# Editing an antibody Fv against cyanophycinase

This site on cyanophycinase from Candidatus Aminicenantes bacterium RBG_13_59_9 poses a mixed chemical problem. Its strands present aliphatic side chains and backbone groups alongside glutamates and polar loop residues, so a binder must cover nonpolar surface without leaving buried polar groups unpaired.

Target sequence: MEGLGFLKTAIIDQHFATRKRHNRLISLVAEHPRLLGIGIDEETAIVVGPDDQFEVIGNRNVIVYDASDATVTVTPAKAVGFHGMKMHVLLAGDRFDLERREAVR

Starting Fv: VH: EVQLQQSGAELVRAGSSVKMSCKASGYTFTNMTFNWVKQRPGQGLEWIGYIDPLFDEIKYNEKFKGKTTLTVDKSSSTAYMQLRSLTSEDSAVYFCARGLGIGSPALGAYWGQGTTLTVSS VL: DIQMTQTTSSLSASLGDRVTISCRASQDIIKFLNWYQQKPDGTVSLLIYYANKLFSGVPSRFSGSGSGTDYSLTISNLEQEDIATYFCQQIGPGPPTFGGGTKLEIK

This is the structural model for those sequences.
């Protein structure tokens, strides 16, 4: 799948804001609610350090979907619902802890 | 810690091919890309291309298309670069490097020691 | 392709000096600019990424600055181990490209 990468802890979608990529990532998180969904926009990158934290660099944003504590429902019509999903919208200089699943001050 | 171990120096005849390797050890969450860089004596650094097994993507610098083939063995974390139709202009040190991030990766946070290629006539 | 220019190809300085190495891009690279050190034995190491971020394990006497097309690397309190060639490298649109390098010698 173009722009998608699967890791043990996260689904990563590059070029995130340019099409219907939000809906695609949300659907994948519904299928894999134990994985973080990480969307990386154009002109934007994450840099992962040895402590399993990443920092955002670049001009646009990174969106993180965390459904690990959410109730996820998929209807027969393939509509997806979440109760209690966390969303983070991160800008350059923001840091995120992948193990704790929290933004770092 | 990520370490990159490259194969040893090569002395080959013009017109032949060579395949060199870069084995990665240590793993980081997102550091999957292998970049290759050429350095001729007394010259700067020139990017050859990358292979990214995370996104199943290969990119070549247009200058090296047709000269170079990049492959990877995911199970052993080993990248390979083959150079064909060798000439004296291919004599150089070749580095592999892995980046630190995703999206617009740094070309090389971690570098191999380099493989010296000498092409004889 | 984006051209990276390091107009100073070599420079000499004394131990303890503060030196600045410049790098210019042919177009705006939005701070996607890295600095590498190549020791005399050929070993290459990352110093700075995203214009001003210090890579892990790199001494704090190294710093980077710049935006747009103009970038610099500063080494304070120069040490013997800093004898090396320094390359800038952009990772913007198109192929990644390097500056020509600046060789630093200690008198």
């Amino acid at each position: 799948m173009e722009g998608l990468g699967f890791l043990k802890t996260a689904i990563i979608d590059q070029h995130f804001a340019t099409r219907k990529r939000h809906n695609r990532l949300i659907s994948l998180v519904a299928e894999h609610p134990r994985l973080l969904g990480i969307g990386i926009d154009e002109e934007t990158a994450i840099v992962v350090g040895p402590d399993d934290q990443f920092e955002v660099i670049g001009n646009r944003n990174v969106i993180v979907y965390d459904a690990s504590d959410a109730t996820v429902t998929v209807t027969p019509a393939k509509a997806v619902g979440f109760h209690g999903m966390k969303m983070h919208v991160l800008l350059a200089g923001d840091r995120f802890d992948l193990e704790r699943r929290e933004a770092v001050r | 810690e990520v370490q990159l171990q490259q194969s040893g120096a090569e002395l080959v005849r013009a017109g032949s091919s060579v395949k060199m390797s870069c084995k990665a050890s240590g793993y980081t969450f997102t550091n999957m890309t292998f970049n290759w860089v050429k350095q001729r004596p007394g010259q700067g650094l020139e990017w050859i291309g990358y292979i990214d097994p995370l996104f199943d993507e290969i990119k070549y610098n247009e200058k090296f298309k047709g000269k170079t083939t990049l492959t990877v063995d995911k199970s052993s974390s080993t990248a390979y670069m083959q150079l064909r139709s060798l000439t004296s202009e291919d004599s150089a040190v070749y580095f592999c490097a892995r980046g630190l991030g995703i999206g617009s990766p740094a070309l090389g946070a971690y570098w191999g020691q380099g493989t010296t290629l000498t092409v004889s006539s | 392709d984006i051209q990276m220019t390091q107009t100073t190809s070599s420079l000499s300085a004394s131990l303890g000096d503060r030196v600045t190495i410049s790098c210019r891009a042919s177009q705006d690279i939005i701070k996607f600019l890295n600095w590498y050190q190549q020791k005399p034995d050929g070993t290459v190491s990352l110093l700075i990424y995203y214009a001003n971020k210090l890579f892990s394990g790199v001494p704090s006497r190294f710093s980077g600055s710049g935006s747009g097309t103009d970038y610099s690397l500063t080494i304070s309190n120069l040490e013997q181990e800093d004898i090396a060639t320094y390359f800038c490298q952009q990772i913007g649109p198109g192929p990644p490209t390097f500056g020509g390098g600046t060789k630093l010698e200690i008198k």

All structures and outcomes here are computed, not measured, and real binding may differ. Binder residues are marked HC (heavy chain) or LC (light chain), and unmarked residues belong to the target. Numbering is sequential along each chain.

## Leucine in place of LC Phe32 and alanine in place of LC Tyr49

The predicted outcome of these edits is a large loss of binding relative to the starting design. Originally, LC Phe32 lies against the target's Glu43, Ile57 and Gly58, while LC Tyr49 covers Val47. The variant has no reliable bound position. Loss of aromatic surface is a plausible cause, although the edits cannot be judged separately. Neither is kept.

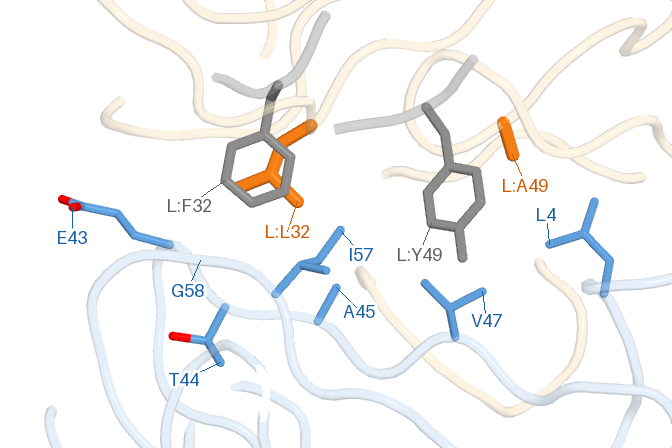
Leucine in place of LC Phe32 and alanine in place of LC Tyr49, with old side chains gray, new ones orange, and target residues including Glu43, Val47 and Ile57 blue. These views use one predicted model apiece and draw its polar contacts as dashes; the text goes by what most predictions agree on, which may be fewer bonds.

## Arginine in place of LC Ile30

This arginine is expected to leave the Fv binding less tightly. LC Ile30 rests on Glu43 and Asn59. Arginine could in principle pair with the glutamate, but the variant cannot be placed with confidence, so its contacts offer no explanation. The starting design stands.

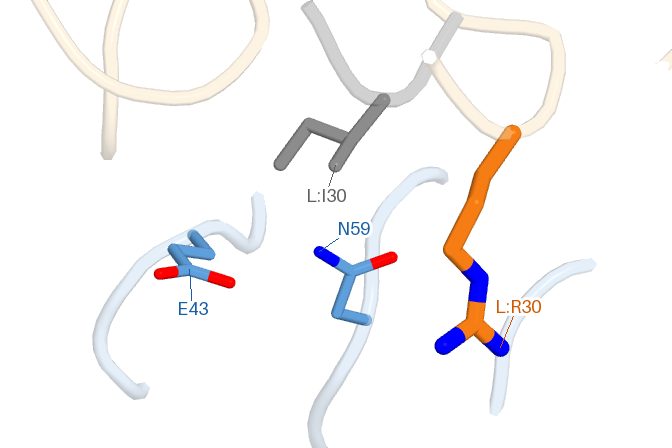
Arginine in place of LC Ile30, beside target Glu43 and Asn59.

## Arginine in place of HC Phe29, threonine in place of HC Leu100 and aspartate in place of HC Gly103

Computed against the best design so far, this variant is strongly negative for binding. HC Phe29 contacts Leu7, Ala10, Val48 and Leu98, HC Leu100 meets Val47, and HC Gly103 grazes Gln14, Ile40, Thr44 and Ala45. No dependable complex emerges after the edits. Charged and polar groups may be costly to bury here, but no single edit can be blamed. All are dropped.

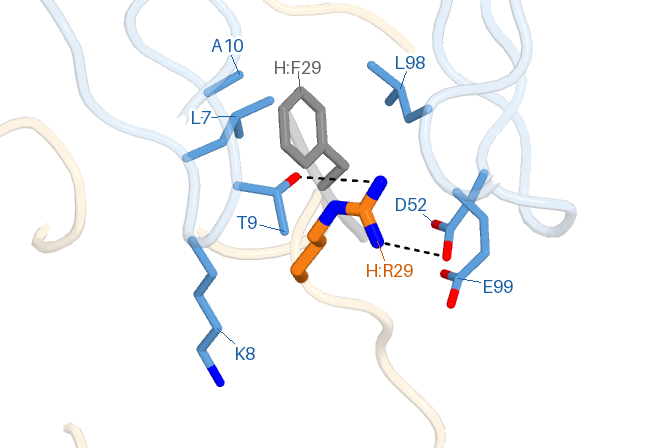
Arginine in place of HC Phe29, near target Leu7, Ala10 and Leu98.

## Alanine in place of HC Ile102 and valine in place of LC Tyr50

These edits amount to a predicted setback and are discarded. HC Ile102 sits among Ile12, Gln14, Ile40 and Ile46, with a backbone-to-backbone hydrogen bond to Ile46. LC Tyr50 covers Ile57 and Gly58 and hydrogen-bonds to the Gly58 backbone. The variant's placement is uncertain, but alanine presumably fills less space, and valine lacks both the ring and the hydroxyl of tyrosine.

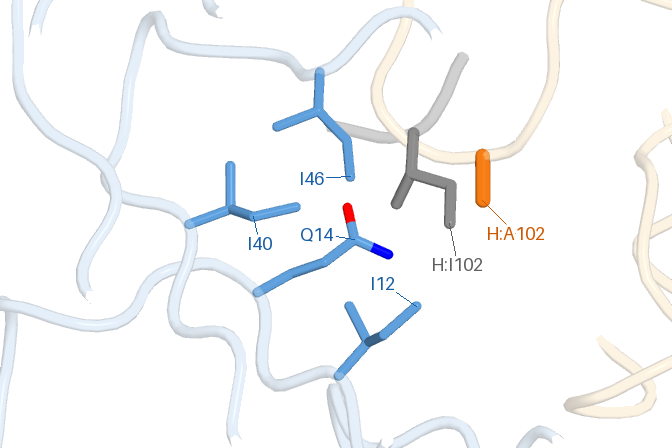
Alanine in place of HC Ile102, overlaid on the earlier design's pose, with target Ile12, Gln14, Ile40 and Ile46.

## Aspartate in place of both HC Gly103 and LC Tyr49

The modelled result of these aspartates is a large loss of binding. HC Gly103 lies close to Ile40 and its neighbours, and LC Tyr49 covers Val47, whereas the variant finds no convincing pose. Both variants with HC Asp103 fare badly, suggesting little tolerance for a carboxylate there, though that edit never appears alone. The starting design remains the best so far.

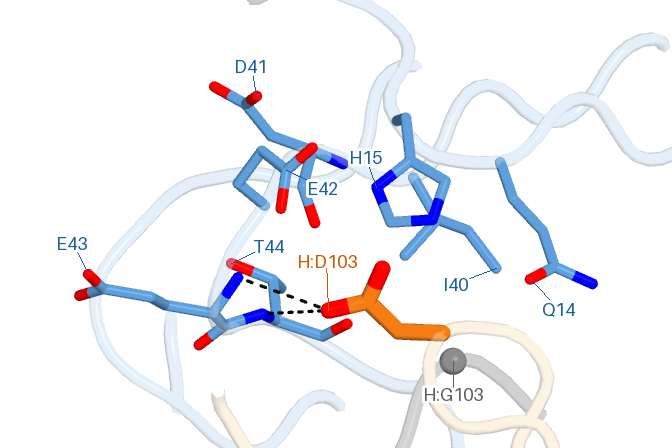
Aspartate in place of HC Gly103, near target Gln14, Ile40, Asp41 and Thr44.

## Serine in place of HC Phe29 and glycine in place of HC Ser104

These edits are expected to leave binding about as tight, and they are not adopted. HC Ser29 makes no lasting contact with the hydrophobic patch that the phenylalanine covers. HC Gly104 still brushes Ala45 but no longer Thr44. The ring therefore seems dispensable despite its contacts, unless the glycine compensates for its loss.

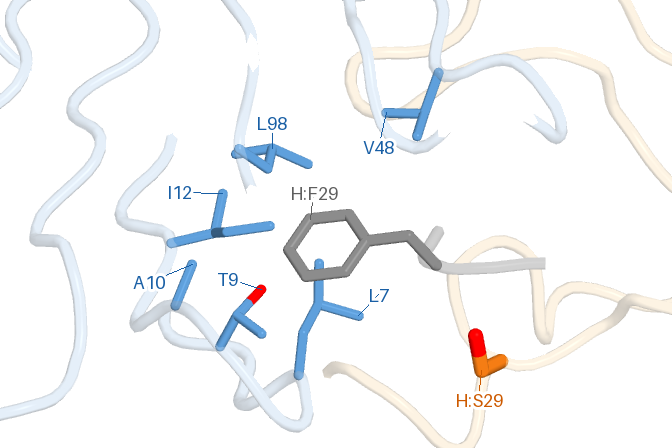
Serine in place of HC Phe29, with target Leu7, Ala10, Val48 and Leu98.

## Threonine in place of HC Ser104, tryptophan in place of LC Ile30 and tyrosine in place of LC Lys53

Against the best design so far, computed binding is flat. LC Tyr53 exchanges the lysine's salt bridge to Glu55 for a hydrogen bond and adds contact with Ile57. LC Trp30 retains Glu43 but loses Asn59, and HC Thr104 only skims Ala45. Gains and losses may cancel, and none of the edits is kept.

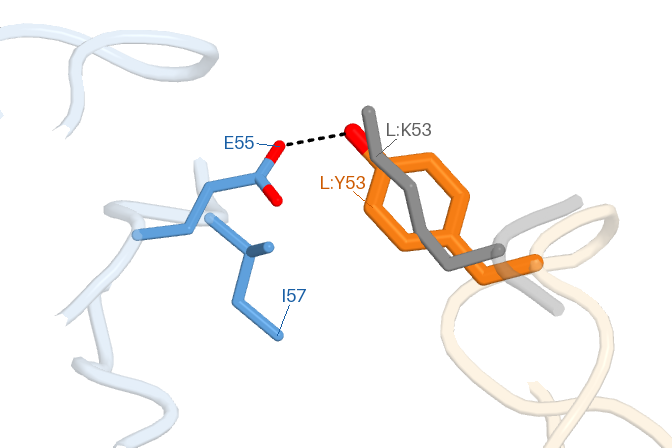
Tyrosine in place of LC Lys53, beside target Glu55 and Ile57.

## Phenylalanine in place of HC Leu54

This edit is a neutral change in the prediction. The ring preserves the leucine's contacts with Gly5 and Leu7 and also reaches Phe6, while HC Phe29 trades Leu98 for Lys8. Leucine apparently supplies enough nonpolar surface already, and it stays.

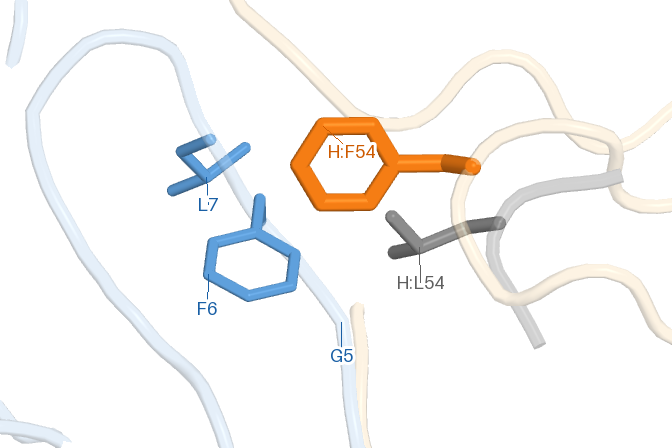
Phenylalanine in place of HC Leu54, with target Gly5, Phe6 and Leu7.

## Alanine in place of HC Gly101

The predicted outcome of this alanine is a gain in binding. The glycine lightly touches Ile46 and Val47, and alanine extends that light contact to Ala45, while HC Ile102 loses contact with Gln14. Such small changes hardly explain the gain. The methyl group may fill a gap or restrict the loop beside its backbone hydrogen bond to Ile46. This variant becomes the best design so far.

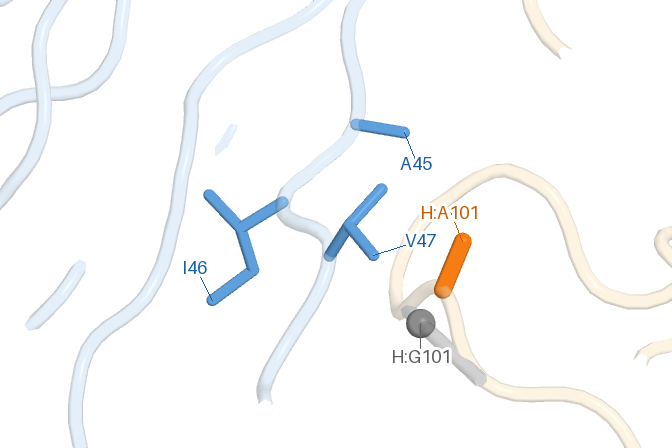
Alanine in place of HC Gly101, beside target Ala45, Ile46 and Val47.

## Tyrosine in place of LC Ile30, threonine in place of LC Ile91 and serine in place of LC Gly94

With these edits, the Fv is expected to bind about as tightly as the best design so far. LC Tyr30 keeps the contact with Asn59 but gives up Glu43. LC positions 91 and 94 do not consistently reach the target before or after, which may explain their tolerance. The edits are not carried forward.

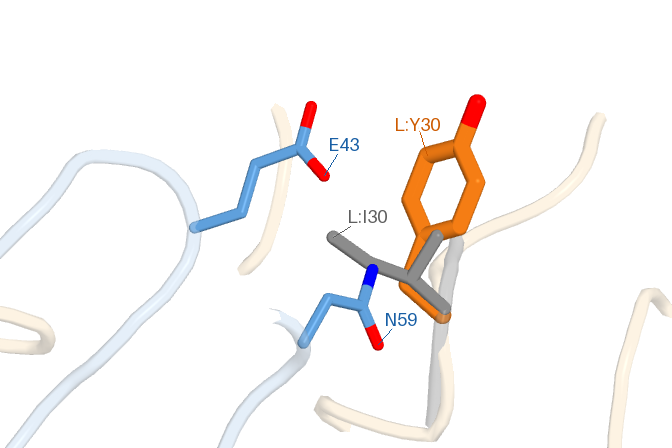
Tyrosine in place of LC Ile30, with target Glu43 and Asn59.

## Aspartate in place of HC Asn31 and tyrosine in place of HC Met32

The computed comparison is negative for binding, and both edits are dropped. HC Asp31 sits more firmly on Leu7 than the asparagine does, and HC Tyr32 just reaches Val48, where methionine has no stable contact. However, the binder shifts, and HC Phe29 loses Leu7 and Val48. The shift, or a charge held against leucine, could account for the decline.

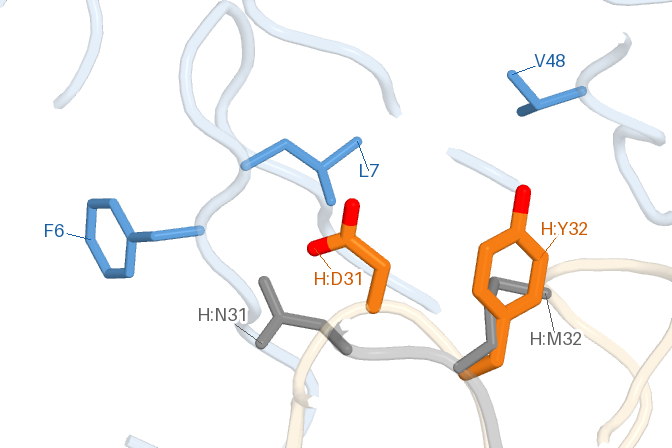
Aspartate in place of HC Asn31 and tyrosine in place of HC Met32, near target Phe6, Leu7 and Val48.

## Tryptophan in place of LC Phe32 and lysine in place of LC Pro93

Together, these edits are a predicted improvement, and both carry forward. LC Trp32 retains Glu43, Ile57 and Gly58 and adds Thr44. Nearby, LC Tyr49 gains contact with Ile57, and LC Tyr50 gains a hydrogen bond to Asn59. Neither residue at LC position 93 engages the target steadily. The broader indole ring is thus the likelier contributor, though removing proline could also alter the loop.

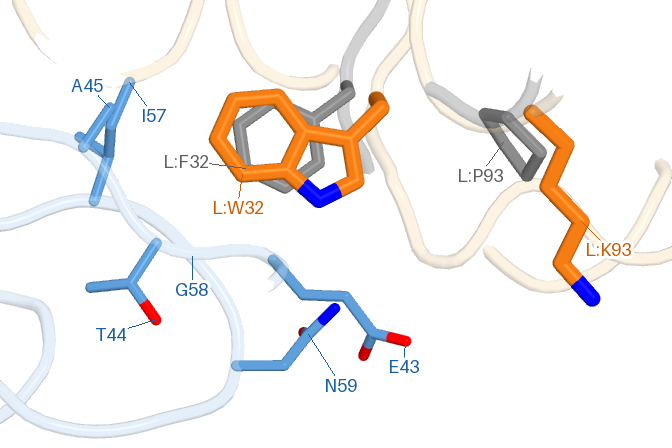
Tryptophan in place of LC Phe32 and lysine in place of LC Pro93, with target Glu43, Thr44, Ile57 and Gly58.

## Threonine in place of LC Ile30

The modelled result of this threonine is no real change in binding. In the best design so far, LC Ile30 leans on Glu43, whereas threonine hydrogen-bonds to Asn59. A polar contact seems to substitute evenly for packing at these target loops. Isoleucine is retained.

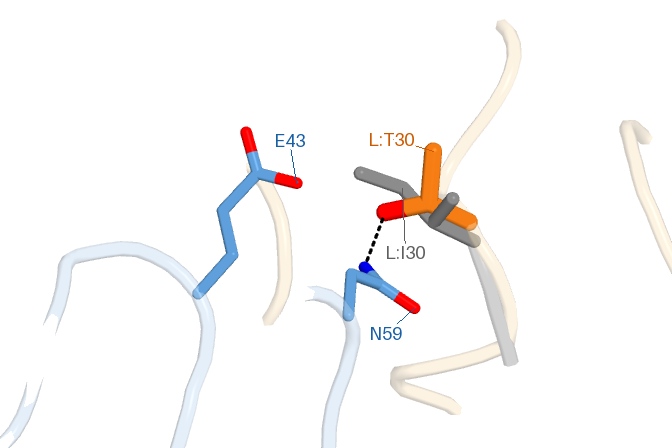
Threonine in place of LC Ile30, beside target Glu43 and Asn59.

## Proline in place of HC Phe29, histidine in place of HC Leu54 and glycine in place of HC Ala101

These edits are expected to leave the Fv binding far less tightly. HC Phe29 rests on Val48 and Leu98, while proline merely grazes Leu7 and Val48. HC His54 keeps Leu7 but loses Gly5, and HC Gly101 loses Ala45. HC Ile102 regains Gln14, and the HC Gly103 backbone hydrogen-bonds to that residue. Undoing the favorable alanine probably contributes, and reduced nonpolar coverage may add to the cost. The variant is discarded.

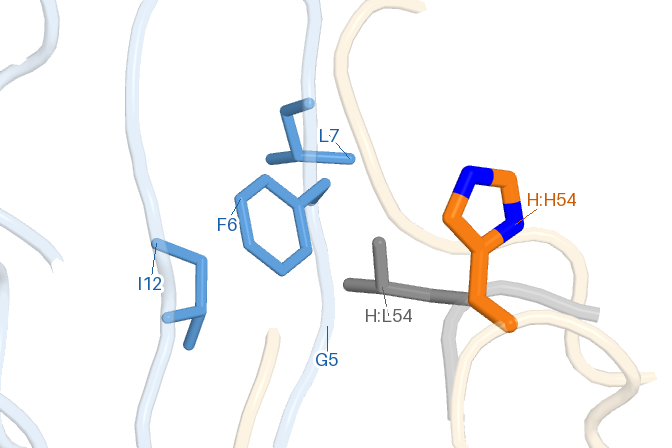
Histidine in place of HC Leu54, with target Gly5, Phe6, Leu7 and Ile12.

## Tyrosine in place of HC Leu100

Computed against the best design so far, this tyrosine is negative for binding. Leucine fits against Val47, but the larger ring only brushes Val47 and Ile57. HC Ser104 gains a backbone hydrogen bond with Thr44, yet HC Ile102 loses Ile40, LC Ile30 loses Glu43, and LC Tyr50 loses its bond to Asn59. The ring appears to disturb the surrounding fit, and leucine stays.

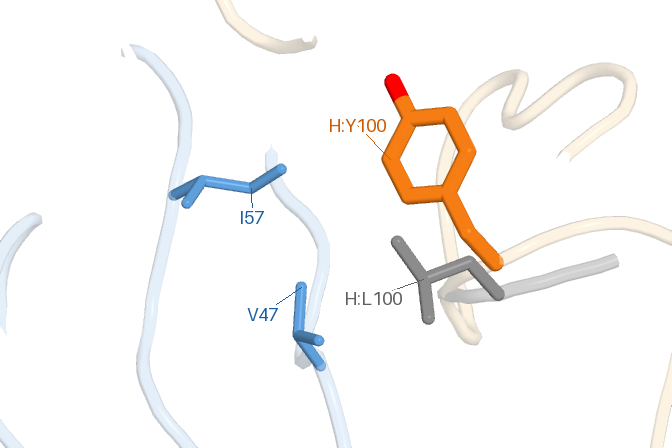
Tyrosine in place of HC Leu100, near target Val47 and Ile57.

## Tyrosine in place of HC Met32, leucine in place of HC Gly108 and arginine in place of LC Ile30

This combination is a predicted improvement and is kept. Where isoleucine only rests on Glu43, LC Arg30 forms a salt bridge with it, and also lies against Asn59 with a backbone hydrogen bond. HC Tyr32 newly skims Val48, and HC Leu108, like the glycine, has no persistent target contact. HC Asn31 settles onto Leu7 as HC Phe29 leaves Val48.

The salt bridge is an attractive explanation, but the same arginine alone weakens predicted binding in the starting design, and HC Tyr32 also appears in an unfavorable variant. Their value may depend on the surrounding residues, and no edit earns sole credit.

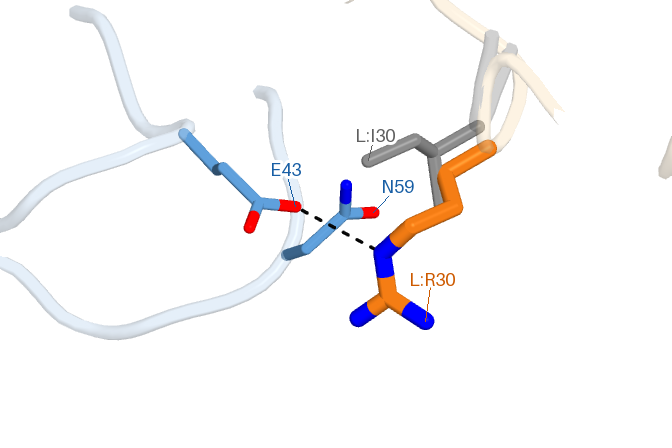
Arginine in place of LC Ile30, with target Glu43 and Asn59.

## The resulting design

Best design overall: VH: EVQLQQSGAELVRAGSSVKMSCKASGYTFTNYTFNWVKQRPGQGLEWIGYIDPLFDEIKYNEKFKGKTTLTVDKSSSTAYMQLRSLTSEDSAVYFCARGLAIGSPALLAYWGQGTTLTVSS VL: DIQMTQTTSSLSASLGDRVTISCRASQDIRKWLNWYQQKPDGTVSLLIYYANKLFSGVPSRFSGSGSGTDYSLTISNLEQEDIATYFCQQIGKGPPTFGGGTKLEIK

This Fv differs from the start by HC Tyr32, HC Ala101, HC Leu108, LC Arg30, LC Trp32 and LC Lys93. Its predicted binding is far better than that of the starting design, although the modelled interface is only moderately certain.

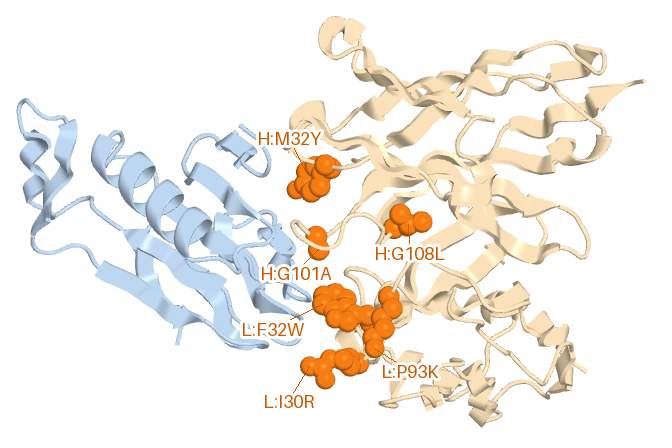
The whole final complex, with the target pale blue, the binder pale orange and side chains that differ from the start as orange spheres.

## What this target wants from a binder

The predictions favor closely fitted aliphatic residues along the target strand from Ala45 to Val47. HC Leu100 covers Val47, and HC Ile102 combines nonpolar packing with a backbone bond to Ile46. Between them, HC Ala101 is the only edit that improves predicted binding on its own. HC position 54 accepts leucine or phenylalanine against Gly5 and Leu7. HC Phe55 covers Gly3 to Gly5, Ile12 and Gln14, and HC Glu57 hydrogen-bonds to Gln14, although neither is tested by an edit.

Around Ile57 and Gly58, the predictions favor the aromatic surface of LC Trp32, LC Tyr49 and LC Tyr50. LC Arg30 and LC Lys53 pair with Glu43 and Glu55, but uncharged residues are tolerated at both positions, and the arginine is favored only in combination.

The predictions disfavor tyrosine at HC position 100 and glycine at HC position 101. On the less direct evidence of combined edits, they also argue against shrinking HC Ile102 or the LC aromatics, and against placing aspartate at HC position 31, HC position 103 or LC position 49, beside nonpolar target surface.